Engineer: The target is a histidine kinase from a Clostridiales bacterium, possibly just one domain of it: MVKLDQKEVPLNFKELDLNEMLEGIIKRLLPLAKEKNIHIRYEKVKDITATVDEMKLTLAVANLVDNAIKYTPEGGEVEMKLDADHQNVFISVADTGIGIPDDEVARVFERFYRVDKTRDRETGGTGLGLSITHSTIMMHNGSIKVYSKEDEGTTILVRIPIRQNVS

The starting design is a 66-residue minibinder: SDFPYKSPEEFKRNFDGNYLQSEGNRELYLKREGDIVYIRFKTKEGVKEYKVSLEEAFDIIMRLLQ

Structure prediction before any mutation:
């Protein structure tokens, strides 16, 4: 089974409470984390709203958290942070997992990239979904950073502008 | 650019493993192996790759991101 290309659709920018978005993502993924005895840590620092595409950004960030849980061994930790300044929002997802193989970090935004290709028995596997996250962040005029060391974990930091449409 | 290290000393002390940064049409990849840093810089115009010493790396990165 092959994942079909999604059509590129312009983003639907609307004002969104990013704390509520992150809390919703955590709530949906908490059962998966608890099954692996993984602690998810998130501290609300302040109210943050931004003009974003809710559906696309939620999917993008959910993929980050899902990967963090999937590639963190039992008993590990996933830390999420949300912050903002006058111009940008910053979303961080850090895990204590296996990291990305040293020679594969440059490939993580490729479609269908997977950490363990020999273990994926389904032909319809979607990989890490980081190409979708990357595309979404770029379409929000943002940036994405990946810090990884094999066997120590991965941190992904997303920056997007608070406002997208100037009227 | 939003490169996380602000001086050669901070870079040498704190950078380990792998780093990937993507913004706009630019992508910067760094990998450290001991005293060697691999640099890959991708833009609309192409890809530049470097294999340099840890001592040289920060200045080269700053020139690329300039």

What does the site look like?

Analyst: None of these binders has been made or assayed, so every structure and binding effect is a prediction. Residues numbered 100 and above are the target's. The binder's first strand pairs with a target strand, with backbone hydrogen bonds from Asn18 to Ser148, Leu20 to Val146 and Ser22 to Ile144. Beside this pairing, target helices present Val105, Ala106, Phe109 and His134. Around it lie the target's Tyr147 and the charged Asp102, Lys145, Lys149 and Arg159.

Engineer: The binder's Asp2, in a loop, forms a salt bridge with Arg159, lies against Lys145 and hydrogen-bonds to it through the backbone. What does D2V do?

Analyst: It gives a predicted loss, so the starting design remains the running best. Valine keeps only the backbone hydrogen bond. A negative charge probably suits this basic patch better than a small hydrocarbon does.

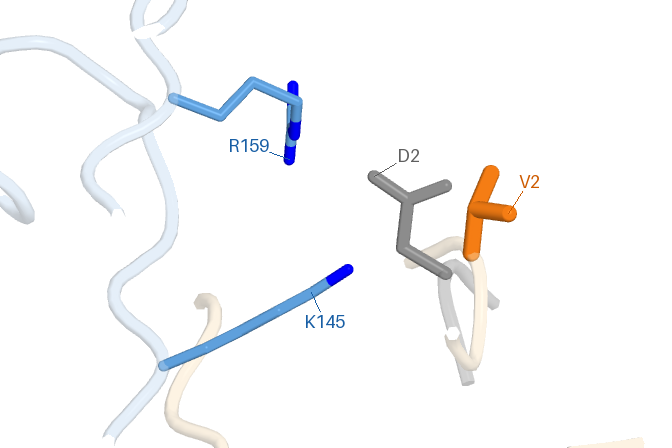
D2V near target Lys145 and Arg159, with the old side chain in gray, the new one in orange and target residues in blue. Each close-up shows one of several predicted models, with close polar atoms joined by dashes; the text follows the consensus of the predictions, so the two can differ.

Engineer: On the binder's first strand, Ser22 touches Phe109 and hydrogen-bonds to His134. How about S22L?

Analyst: The modelled interaction gets stronger, and this mutant becomes the running best. Leu22 gives up the bond to His134 but keeps the strand pairing and rests against Phe109, His134 and Ile144. Nearby, the binder's Leu20 gains contact with Ala106 and Val146, and Asn18 adds a hydrogen bond to the Ser148 backbone. Covering this largely nonpolar patch seems worth more than serine's polar contact.

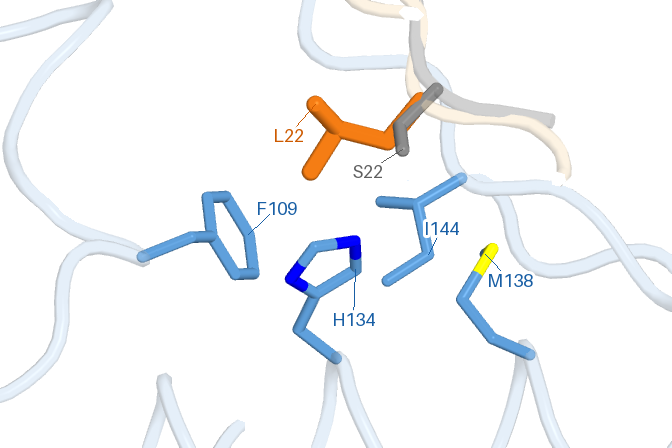
S22L beside target Phe109, His134, Met138 and Ile144.

Engineer: Next to that leucine, the binder's Glu23 touches Ser143 and pairs its charge with Arg159. What about L22D together with E23F?

Analyst: The calculation strongly disfavors the pair. The mutant has no reliable placement on the target, so there are no new contacts to read. Putting a charge by Phe109 or removing the salt bridge could each cost something, but this mutant cannot separate them.

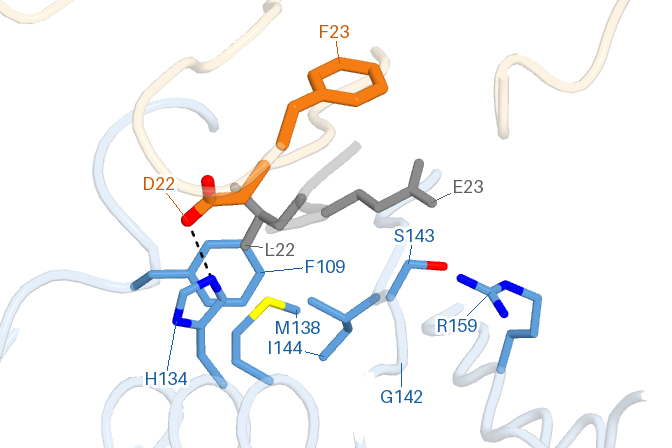
L22D and E23F with target Phe109, His134, Ser143, Ile144 and Arg159.

Engineer: Pro4, in a binder loop, leans on Tyr147. What happens with P4R?

Analyst: The modelled interaction weakens. Arginine still touches Tyr147, while the binder's Asp2 trades close packing against Lys145 and Arg159 for a salt bridge with Lys145. Proline's rigidity may help hold this loop, and a positive charge may sit poorly near Lys145.

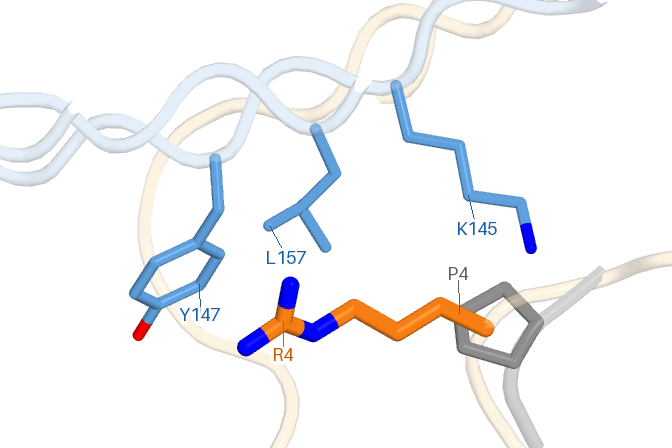
P4R near target Lys145, Tyr147 and Leu157.

Engineer: Back at the binder's Leu22, against Phe109, His134 and Ile144, how does L22W fare?

Analyst: It brings a large predicted loss. Tryptophan retains those contacts and the backbone pairing, and even reaches Met138, so the contacts don't explain the result. Its bulky, rigid ring may fit less comfortably than leucine.

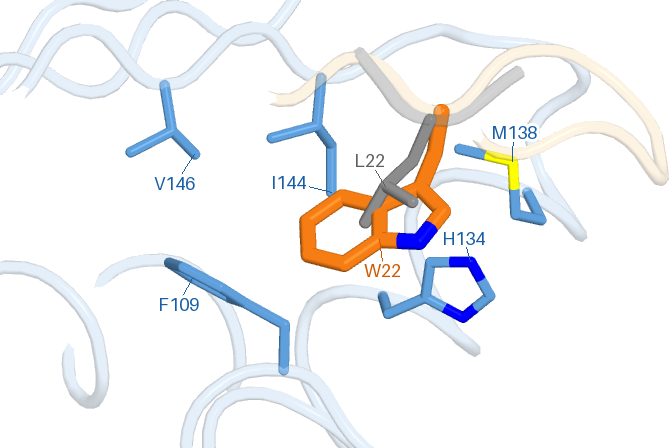
L22W among target Phe109, His134, Met138, Ile144 and Val146.

Engineer: Leu20, on the same binder strand, nestles among Val105, Ala106, Phe109 and Val146. And L20F?

Analyst: That is heavily disfavored by the calculation, and no dependable bound arrangement emerges. Phenylalanine is also hydrophobic, so the likely trouble is its size or shape in the space between the target's helix and strand.

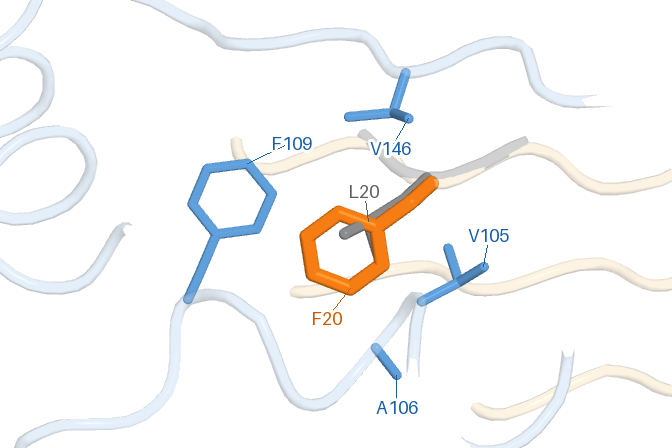
L20F with target Val105, Ala106, Phe109 and Val146.

Engineer: What does P4N do in place of the binder proline that meets Tyr147?

Analyst: The result is a predicted loss. Asparagine touches and hydrogen-bonds to both Lys145 and Tyr147, but the binder's Asp2 loses packing and Asn18 loses its added bond to Ser148, as with P4R. Since unlike replacements both fall short, proline's hold on the loop is a plausible common explanation.

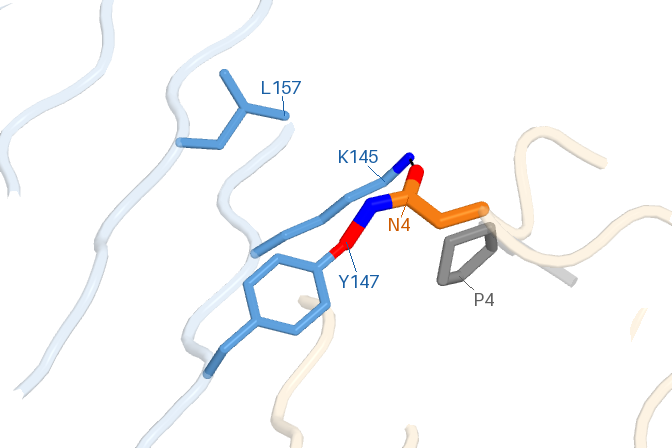
P4N beside target Lys145, Tyr147 and Leu157.

Engineer: In the running best, Gln21 on the first strand only grazes Ile144 and Lys145. What comes of Q21L?

Analyst: The modelled interaction gets weaker. Leucine likewise makes little contact, and the binder loses salt bridges from Glu23 to Arg159 and from Lys31 to Asp102. A hydrophobic side chain apparently finds little to cover on this face of the strand.

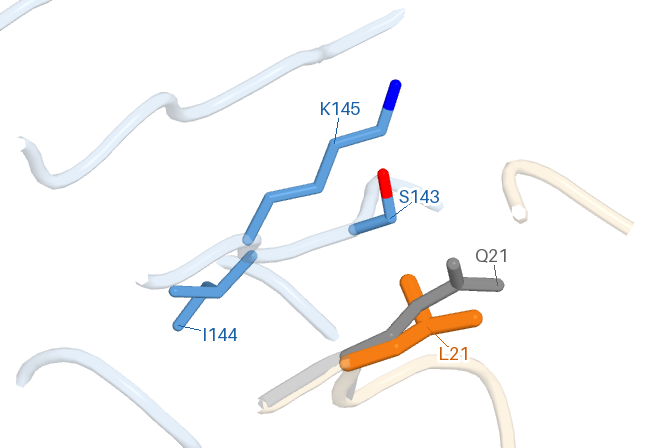
Q21L alongside target Ser143, Ile144 and Lys145.

Engineer: The binder's Asp2 currently contacts Ser143, Lys145 and Arg159, and its loop residue Asp16 forms a salt bridge with Lys149. How do D2P and D16F do together?

Analyst: They are disfavored by the calculation. Pro2 retains just the backbone bond to Lys145, and Phe16 touches Lys149 without pairing with its charge. Losing acidic partners for these basic residues probably matters, though neither edit can be blamed alone.

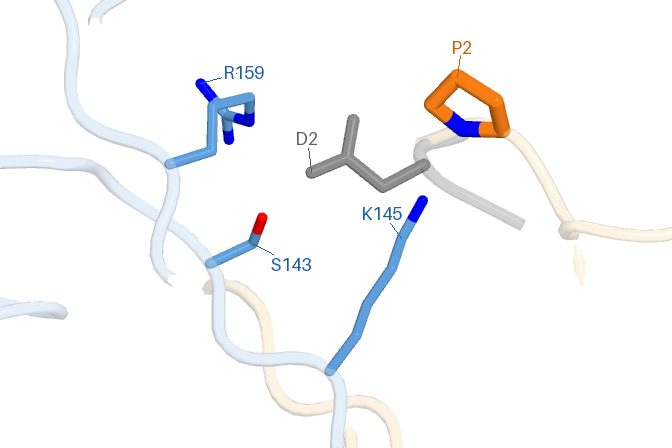
D2P near target Ser143, Lys145 and Arg159.

Engineer: What about L22D alone, replacing the binder leucine that covers Phe109, His134 and Ile144?

Analyst: It yields a predicted loss. Aspartate keeps the strand pairing and hydrogen-bonds to His134, but leucine's packing is gone, again suggesting that this patch prefers nonpolar cover. The loss is smaller than when E23F accompanies it.

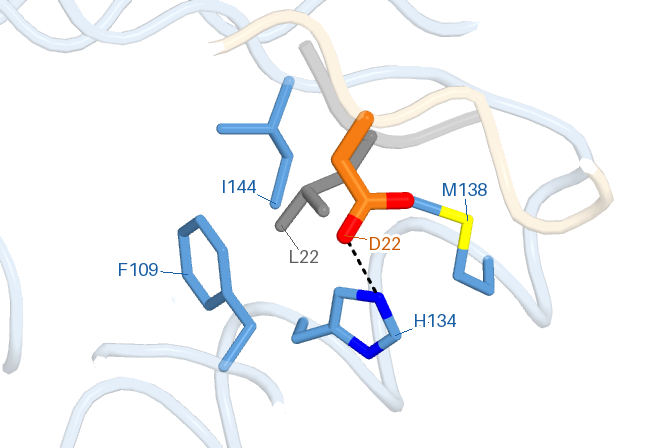
L22D beside target Phe109, His134, Met138 and Ile144.

Engineer: The binder's Asn18 hydrogen-bonds to Asp102 and Ser148 and touches Val105, while Leu20 sits between the target helix and Val146. What of N18T with L20K?

Analyst: The modelled interaction becomes much weaker, leaving the binder's position uncertain. Burying lysine's charge among nonpolar residues is a likely cause, but the threonine may contribute too.

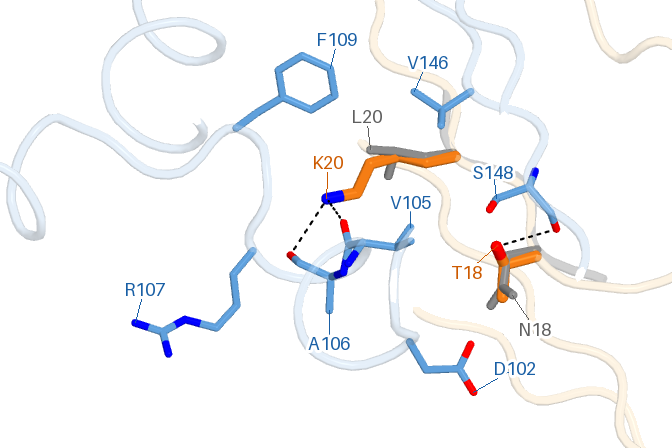
N18T and L20K with target Asp102, Val105, Phe109, Val146 and Ser148.

Engineer: Besides its side-chain contacts, the binder's Leu20 pairs its backbone with Val146. How does L20P come out?

Analyst: As a large predicted loss, with no trustworthy complex. Proline lacks the amide hydrogen used in strand pairing and tends to distort strands, so it probably disrupts the middle of the interface.

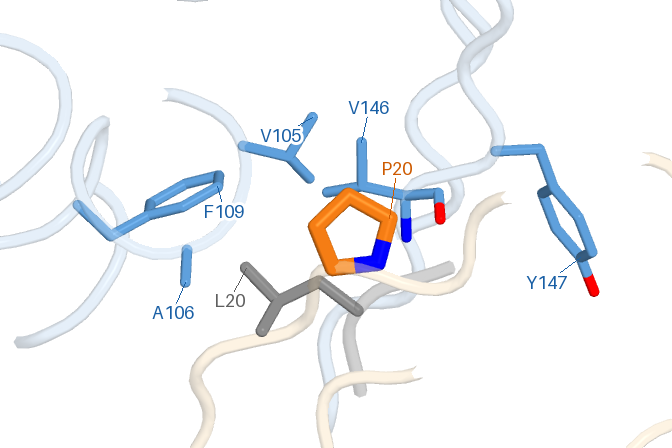
L20P overlaid on the earlier design's pose, with target Val105, Ala106, Phe109, Val146 and Tyr147.

Engineer: The binder's Tyr5, in a loop, just brushes Tyr147, and Glu27, on its second strand, hardly reaches Ala106. What do Y5A and E27D do?

Analyst: The calculation disfavors them strongly and cannot place the mutant with confidence. Such faint contacts don't account for that. One or both residues might support the binder's own fold.

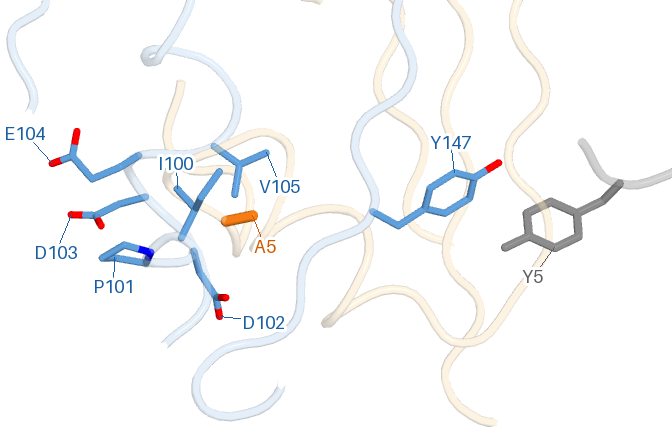
Y5A superimposed on the earlier design's pose, with target Ile100 through Val105 and Tyr147.

Engineer: Arg40, on the binder's third strand, has only a glancing contact with Ala106. And R40F?

Analyst: The predicted loss is large, and the bound geometry is unresolved. The old contact offers no explanation, but it shows that a residue on the fringe isn't necessarily free to change.

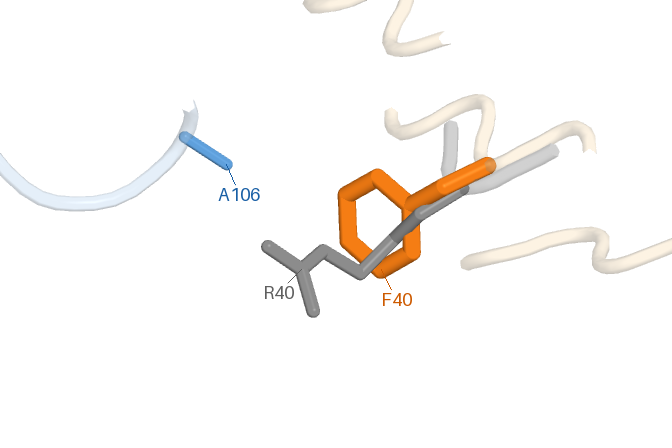
R40F near target Ala106.

Engineer: What does L20I do, where the binder's leucine meets Val105, Ala106, Phe109 and Val146?

Analyst: It gives a large predicted gain and joins S22L in the running best. Isoleucine keeps the backbone pairing and touches Val105, Phe109 and Val146, though no longer Ala106. Elsewhere, the binder's Asp2 gains a salt bridge with Lys145, and Tyr29 loses its hydrogen bond to Asp102. These contacts don't explain so big a change. Isoleucine branches close to the backbone and favors strands, so it may steady the pairing or simply fit better.

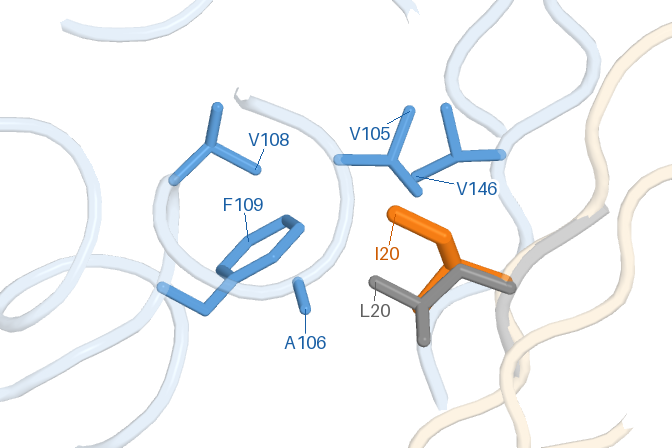
L20I among target Val105, Ala106, Val108, Phe109 and Val146.

Engineer: Now the binder's Asp2 has salt bridges with Lys145 and Arg159, and Glu27 lies against His134. How about D2P with E27Y?

Analyst: The modelled interaction gets far weaker, with no credible placement. Every mutant lacking Asp2 has fallen behind, which fits a role for its charge, but tyrosine's bulk near His134 could also be responsible here.

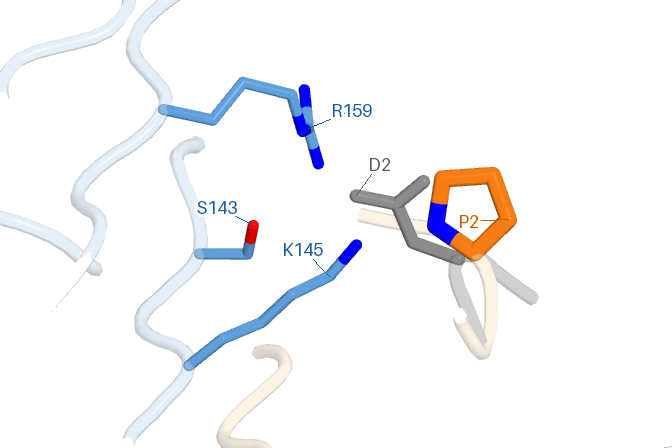
D2P laid onto the earlier design's pose, with target Ser143, Lys145 and Arg159.

Engineer: With Ile20 in place, the binder's Leu22 still contacts Phe109, His134 and Ile144. What happens with L22S?

Analyst: Going back to serine is disfavored by the calculation. The hydrogen bond to His134 returns and the backbone pairing holds, but the side-chain packing disappears. Leucine's advantage, probably nonpolar burial, thus holds with either leucine or isoleucine at binder position 20.

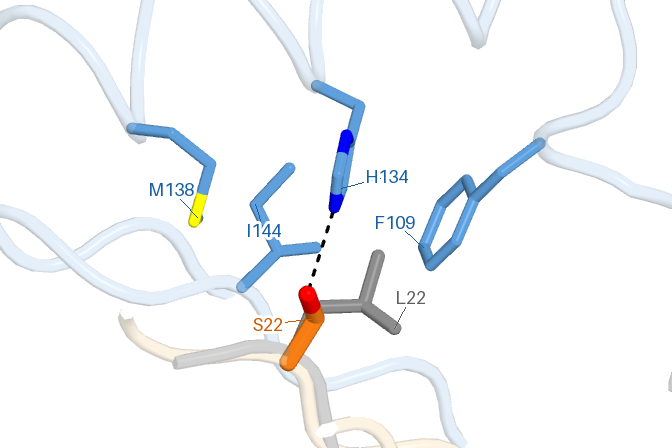
L22S beside target Phe109, His134, Met138 and Ile144.

Engineer: The binder's Asn18 hydrogen-bonds to Asp102 and touches Val105 and Ser148, while Glu23 meets Ser143 and forms a salt bridge with Arg159. What about N18V with E23F?

Analyst: The pair is favored by the calculation, and both edits enter the running best. Val18 keeps the backbone bond to Ser148 and settles against Ile100 and Val108, whereas Phe23 only skims Met138, Gly142 and Ser143. The salt bridges to Arg159 go, including Asp2's. The packing also shifts: the binder's Leu22 reaches Phe112, Tyr29 meets Phe109, and Ile20 leaves Val105 and Phe109. Valine's strand preference and nonpolar contacts offer a plausible reason, but neither edit is seen alone.

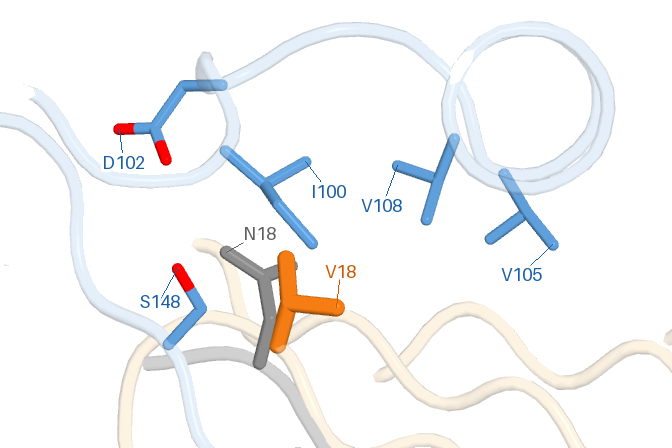
N18V with target Ile100, Asp102, Val105, Val108 and Ser148.

Engineer: Which design is best overall?

Analyst: The one carrying N18V, L20I, S22L and E23F, a large predicted gain over the start, with a confidently modelled interface: SDFPYKSPEEFKRNFDGVYIQLFGNRELYLKREGDIVYIRFKTKEGVKEYKVSLEEAFDIIMRLLQ

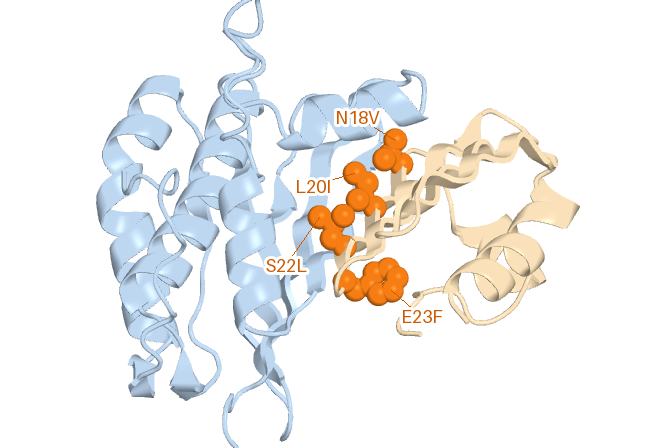
The whole final complex, with the target in pale blue, the binder in pale orange and side chains that differ from the start as orange spheres.

Engineer: So what does this target want from a binder?

Analyst: The predictions favor a strand that pairs with the target's Ile144, Val146 and Ser148 and offers modest aliphatic side chains at binder positions 22, 20 and 18. The clearest choices are isoleucine at 20, finally against Phe112 and Val146, and leucine at 22, against Phe112, His134 and Ile144. Valine at 18 is supported only together with phenylalanine at 23.

Around that strand, they favor keeping the binder's Asp2 by Lys145, Pro4 on Tyr147 and the polar Gln21. An acid at 16 opposite Lys149 also looks useful, though that evidence comes from a paired edit.

They argue against aromatic bulk at 20 or 22, proline and probably charge at 20, and small polar or acidic residues at 22. Extra contacts or hydrogen bonds need not bring a predicted gain, and even a seemingly peripheral binder residue such as Arg40 can be costly to replace.